# Reading a nanobody interface with a DUF1934 domain-containing protein

The starting design is a nanobody that sits across strands and loops of its target, a DUF1934 domain-containing protein.

Target: MAERGIPVNIHIETRHWQDGERDDLTQDVTGHYVQMGDTLYLRYDEQLDNQPPAVVTMRIKADGTVRLSRNHEELQMKLFFAANQRVEATYRTPYGLIPIDTETTNLNVAVNRTPLMGTVAIDYRLYTDGQPLGKYQIRLHFNA

Starting nanobody: EVQLVESGGGLVQAGGSLRLSCVASGITLRNNLMAWYRQPPGNERDWVATIFVTHTLYADSVKGRFTVSRDNAKNTLYLQMNSLEPEDTATYYCWDADNRIWGQGTLVTVSS

The predicted pose of the binder on its target:
Amino acid sequence: MAERGIPVNIHIETRHWQDGERDDLTQDVTGHYVQMGDTLYLRYDEQLDNQPPAVVTMRIKADGTVRLSRNHEELQMKLFFAANQRVEATYRTPYGLIPIDTETTNLNVAVNRTPLMGTVAIDYRLYTDGQPLGKYQIRLHFNA
Amino acid sequence: EVQLVESGGGLVQAGGSLRLSCVASGITLRNNLMAWYRQPPGNERDWVATIFVTHTLYADSVKGRFTVSRDNAKNTLYLQMNSLEPEDTATYYCWDADNRIWGQGTLVTVSS
């Protein structure tokens, strides 16, 4: 089958604050961009030490909402980001589904097709059973 | 250098209690999906309990008797086992599902 999607370079910075501590992660990976109707897909492998990679898919809709799925082995996290909204999401595990609430506090997306490039900025908080998991930031840049 | 080390196992009379600890080194447990498993003598390893942050899930056989918890400041996972029965006799293991790392196990023997 012909390959779907355009190879893109992706630079990702993630930040996590919890209990007065901050964790940062920066990755540069090669991924794929697919446009399907009004929906844009970015897919890439998150490399992990001594493990199979996690497959990350970011789905960006024309209305500005963003869905992010991360699949690693039997673990699947699906997050939904919508500006200034708190939305239920799921964490699928071999032990069952764990409810995760996503509270989006900042969401900015800019995409150009010619040249193919874009940026995604998401600030959010996660909760399970009303308990905070911390504050998160995603800063993503991609280009062909 | 990444390790999970269980402790707190031993011999206990039926109806008694034990608290198991799983101390992590070389990694931070923070929001990792953590689980306890047990392997009875001569049997397969069975799931016991799971914790994600404060969300907990239990096997039917231990609901109401066992409590999983975590202390992020000590980088430690706990399993409080109450109302122990001889059928709870097993080697207990902790599992970090994010990093896919097993502990070495701690033996619990429940005598009648």

Numbering runs sequentially along each chain, not by an antibody scheme. CDR1 reaches the target's polar patch around Q18, CDR2 sets F52 among hydrophobic side chains, and CDR3 lies by target Q51. The binder's L33, Y37, W47, T50 and L57 surround target Y95, a loop residue. Every structure and change in binding here is predicted rather than measured.

Each mutant is built on the best design so far and compared with it.

## V53G

What happens when CDR2's V53 becomes glycine?

Prediction: The mutant comes out far behind. Valine rests against target T128 and L133, and without it no reliable pose emerges. Glycine probably sacrifices that packing and loosens the loop.

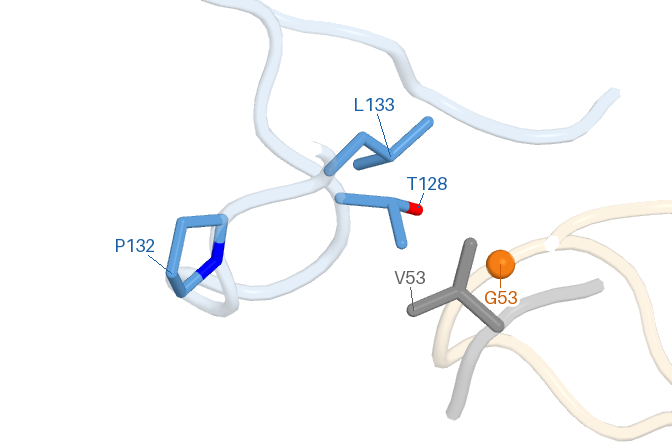
V53G laid onto the earlier pose near target T128 and L133, with the old side chain gray, the new residue orange and the target blue. The close-ups each come from a single predicted structure, whose polar contacts are dashed; the text follows the consensus of the predictions, so the two can differ.

## L33Y and N99V

How does tyrosine at CDR1's position 33 fare, together with valine at CDR3's 99?

Prediction: The pair is predicted to diminish binding sharply, leaving the pose uncertain. L33 nestles against target L75, T93 and Y95, while N99 only grazes target Q51. Crowding by tyrosine is plausible, but neither swap is tested alone.

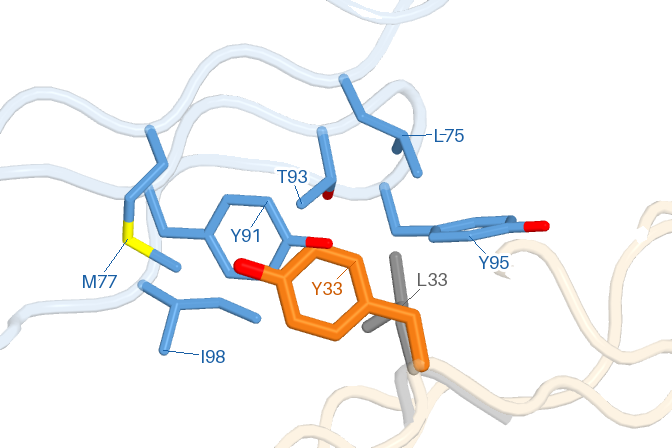
L33Y laid onto the earlier pose, with target L75, T93 and Y95.

## F52R and N99S

What if CDR2's F52 becomes arginine and N99 becomes serine?

Prediction: Predicted binding is much weaker, with no convincing pose. F52 lies among target Y91, I98, I100, T128 and L133. Burying a charge there is probably costly, though serine may contribute.

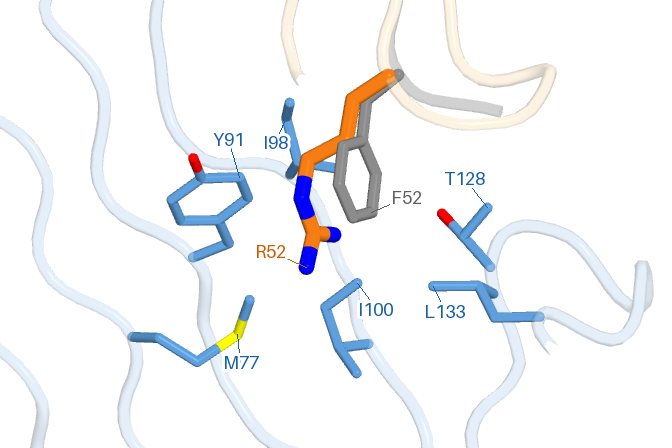
F52R laid onto the earlier pose, with target Y91, I98, I100 and L133.

## L57K and D98N

What follows from lysine at CDR2's position 57 and asparagine at CDR3's 98?

Prediction: The mutant comes out ahead, and both swaps are kept. Lysine retains leucine's packing against target Y95 and adds a hydrogen bond to its backbone. Binder residue 98 trades a backbone hydrogen bond to target Q51 for glancing contacts that include target L75 and Y91. Elsewhere, binder R30 shifts a salt bridge from target D23 to D19, and CDR2 gains contacts with target T128 and Q131. Neither swap can take the credit alone.

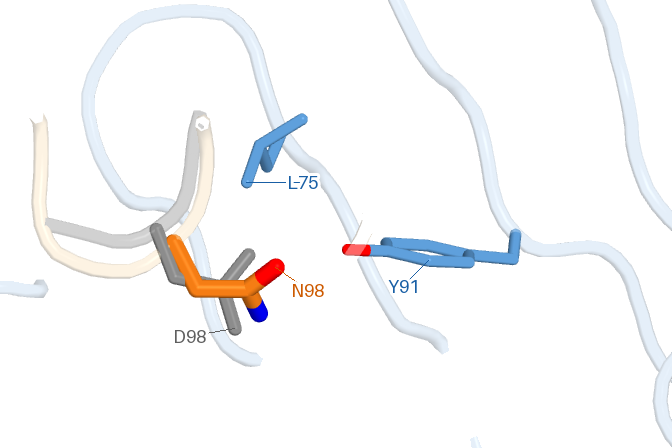
D98N beside target L75 and Y91.

## N99Y

How does an aromatic ring do at CDR3's position 99?

Prediction: The swap is computed to be unfavorable. N99 now makes a backbone hydrogen bond to target Q51, which tyrosine merely brushes. The bulkier residue may shift the loop.

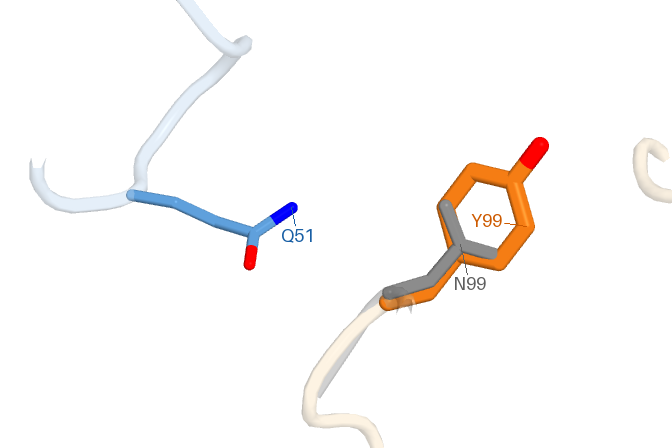
N99Y beside target Q51.

## R30A

What does trimming CDR1's R30 to alanine do?

Prediction: It is predicted to diminish binding. Arginine leans on target Q18 and forms salt bridges with target D19 and E21. Alanine, short and uncharged, keeps no lasting contact with this acidic patch.

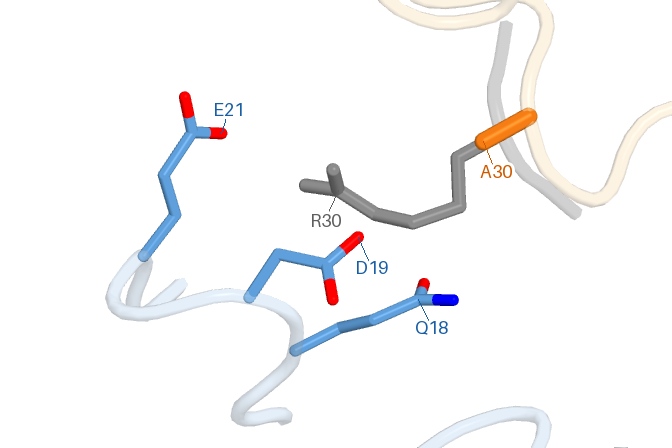
R30A with target Q18, D19 and E21.

## A97E

Suppose CDR3's A97 becomes glutamate: which way does binding move?

Prediction: Predicted binding is stronger, and E97 is carried forward. Alanine hardly reaches target L75. Glutamate lies against target L75 and P94 and hydrogen-bonds to target Y95, suggesting that both its carbon stem and its polar tip are useful.

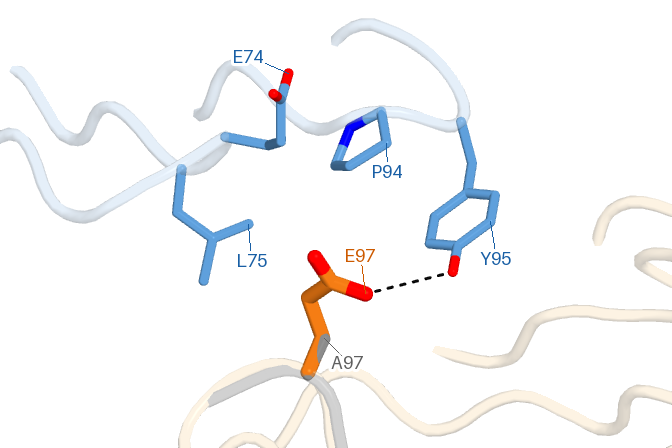
A97E with target L75, P94 and Y95.

## L33N and N99L

What about asparagine at CDR1's position 33 with leucine at CDR3's 99?

Prediction: This mutant falls far behind and finds no dependable pose. L33 had rested on target T93 and Y95, with N99 only skimming target Q51. Both mutants that replace L33 fare badly, hinting that leucine's size and nonpolar surface matter, but both also alter N99.

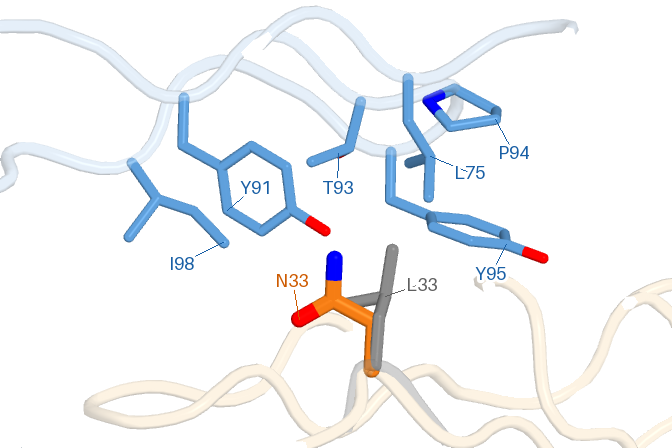
L33N laid onto the earlier pose, with target L75, T93 and Y95.

## N98R

How does arginine compare with CDR3's N98?

Prediction: Arginine comes out behind. In the best design so far, N98 hydrogen-bonds to target Y91. Arginine, perhaps too long for that spot, loses the bond and only grazes target Q51. Binder F52 also loses touch with target T128 and L133.

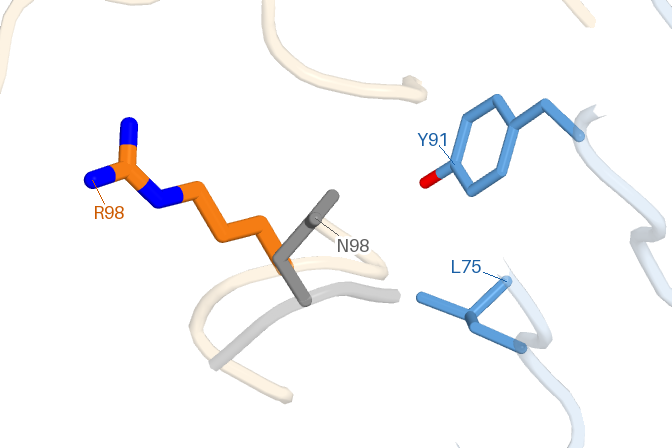
N98R beside target L75 and Y91.

## R100V

What happens if valine replaces CDR3's R100?

Prediction: Predicted binding is weaker. Arginine stretches along target Q51, H72 and E73, which valine scarcely reaches. No salt bridge is seen here, so length may matter as much as charge.

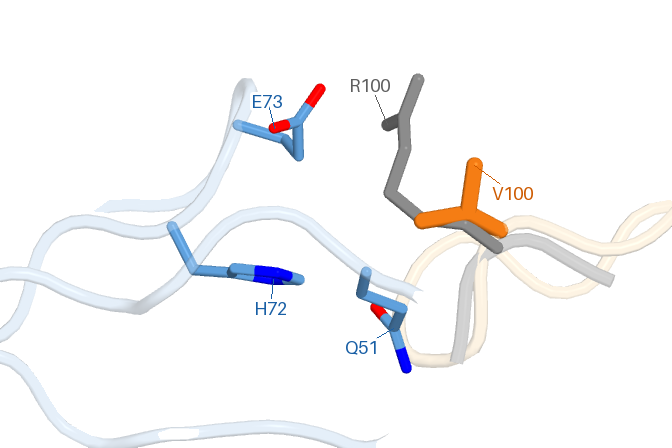
R100V with target Q51, H72 and E73.

## R30H and T50L

Where do histidine at CDR1's position 30 and leucine at CDR2's 50 lead?

Prediction: Together they are computed to be unfavorable. Histidine loses arginine's salt bridge to target D19 and its close packing with target Q18. Leucine, like threonine, sits against target Y95. The contacts point toward R30H, though this pair cannot settle it.

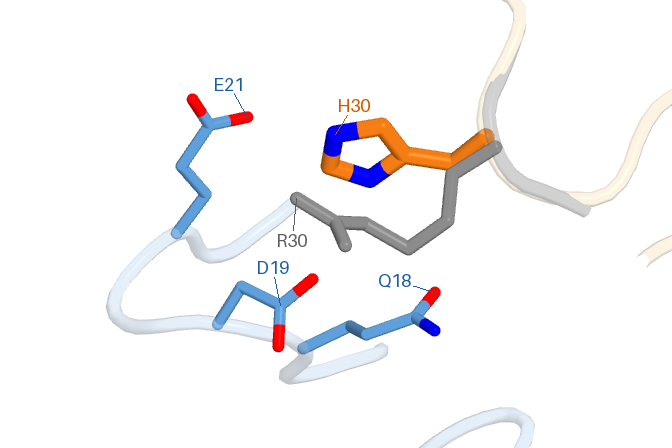
R30H with target Q18, D19 and E21.

## N31L

What if CDR1's N31 becomes a nonpolar leucine?

Prediction: Predicted binding is essentially unchanged, and N31 stays. Asparagine hydrogen-bonds to target Q18 and the backbone of target L133, whereas leucine simply rests against both. That packing, with a new hydrogen bond from binder R30 to the backbone of target P132, may offset the losses.

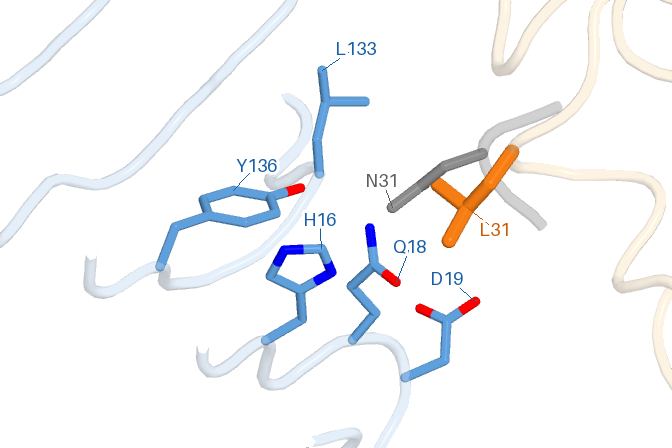
N31L with target Q18 and L133.

## F52Y

What difference does a hydroxyl on CDR2's F52 make?

Prediction: Tyrosine is predicted to diminish binding. The ring keeps target Y91 and I98 but loses I100, T128 and L133. Like the earlier arginine mutant, this suggests that the patch prefers a nonpolar occupant.

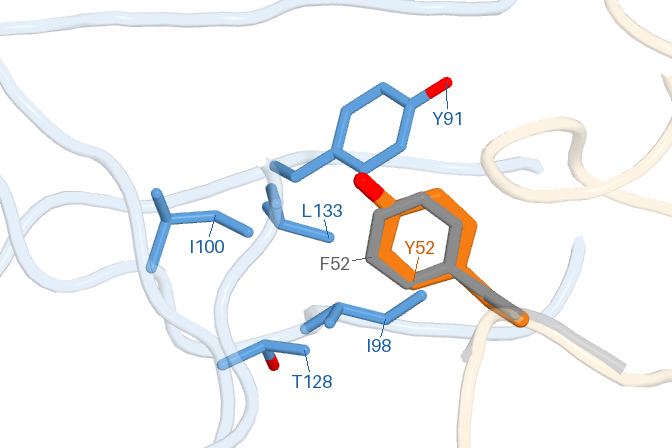
F52Y among target Y91, I98, I100, T128 and L133.

## R30H

How does CDR1's R30H behave on its own?

Prediction: It comes out behind, so T50L is not needed to explain the earlier loss. The salt bridge to target D19 again disappears, despite a hydrogen bond gained elsewhere between binder H55 and target D129. Histidine, shorter and mostly neutral, probably lacks the necessary reach and charge, as alanine does.

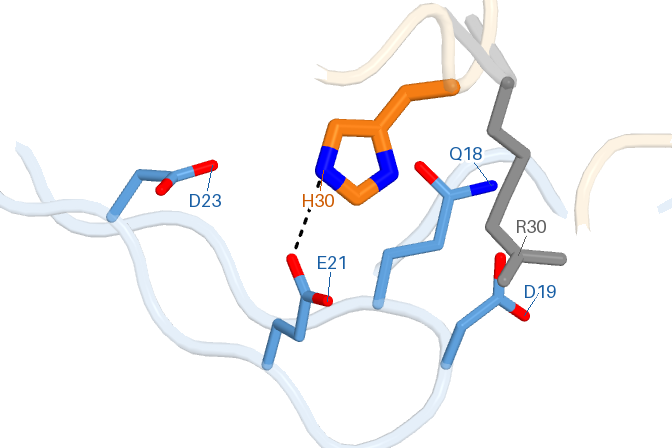
R30H with target Q18, D19, E21 and D23.

## K57W

What does tryptophan do in place of CDR2's K57?

Prediction: It is predicted to boost binding, and is kept. By now lysine only rests against target Y95. Tryptophan does that, hydrogen-bonds to the Y95 backbone and reaches target I98, so its broad ring may bridge the two. Neighbors adjust: binder L33 exchanges target Y95 for L75 and Y91, binder E97 settles against Y95, and binder F52 releases target I100 and T128.

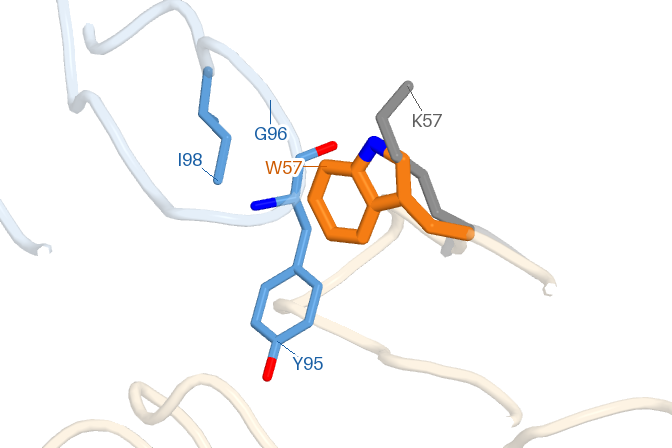
K57W with target Y95, G96 and I98.

## W57Q

How does glutamine fare at the same CDR2 position?

Prediction: The swap is computed to be unfavorable, so W57 stays. Glutamine preserves the packing and backbone hydrogen bond with target Y95 but loses target I98, and the neighboring adjustments reverse. Tryptophan's advantage therefore seems to lie in its large surface more than in the hydrogen bond.

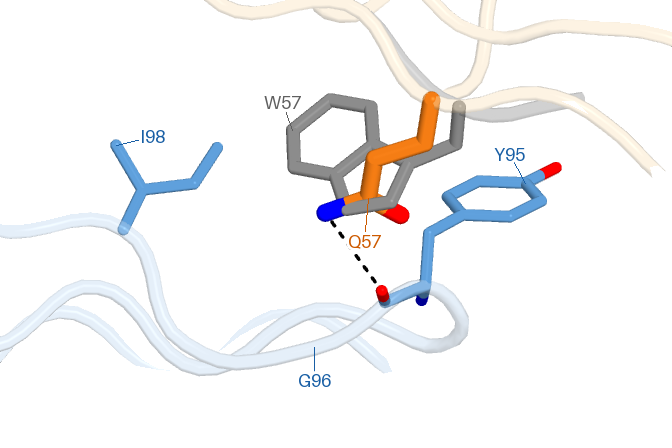
W57Q with target Y95, G96 and I98.

## The resulting design and what the target wants

The best design overall carries L57W, A97E and D98N, and comes out far ahead of the start in the prediction, with a confidently modelled interface.

Final nanobody: EVQLVESGGGLVQAGGSLRLSCVASGITLRNNLMAWYRQPPGNERDWVATIFVTHTWYADSVKGRFTVSRDNAKNTLYLQMNSLEPEDTATYYCWDENNRIWGQGTLVTVSS

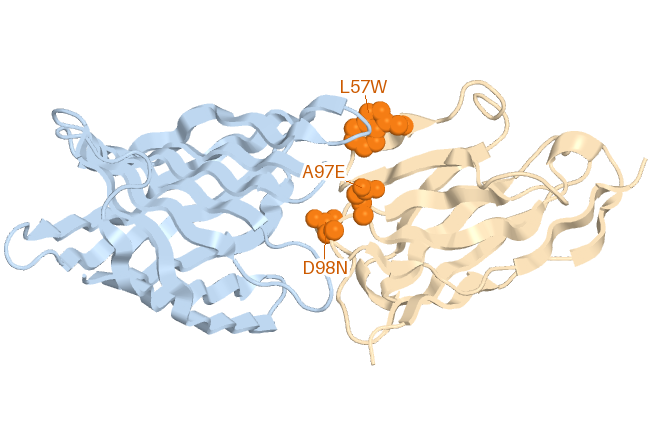
The final complex, with the target pale blue, the binder pale orange and the side chains from L57W, A97E and D98N as orange spheres.

The predictions favor a binder that encloses target Y95 and covers the hydrophobic strands beside it. On the binder, that means a broad aromatic at 57, glutamate at 97, phenylalanine at 52, valine at 53 and probably leucine at 33. Binder Y37, W47 and T50 also meet Y95, though none is tested alone.

Around this core, they favor arginine at 30 for the target's acidic D19 and E21, asparagine at 98 to bond with target Y91, and asparagine at 99 and a long side chain at 100 beside target Q51. Position 31 accepts asparagine or leucine. They argue against glycine at 53, polar or charged groups at 52, shorter side chains at 30 and 100, and bulky replacements at 98 and 99.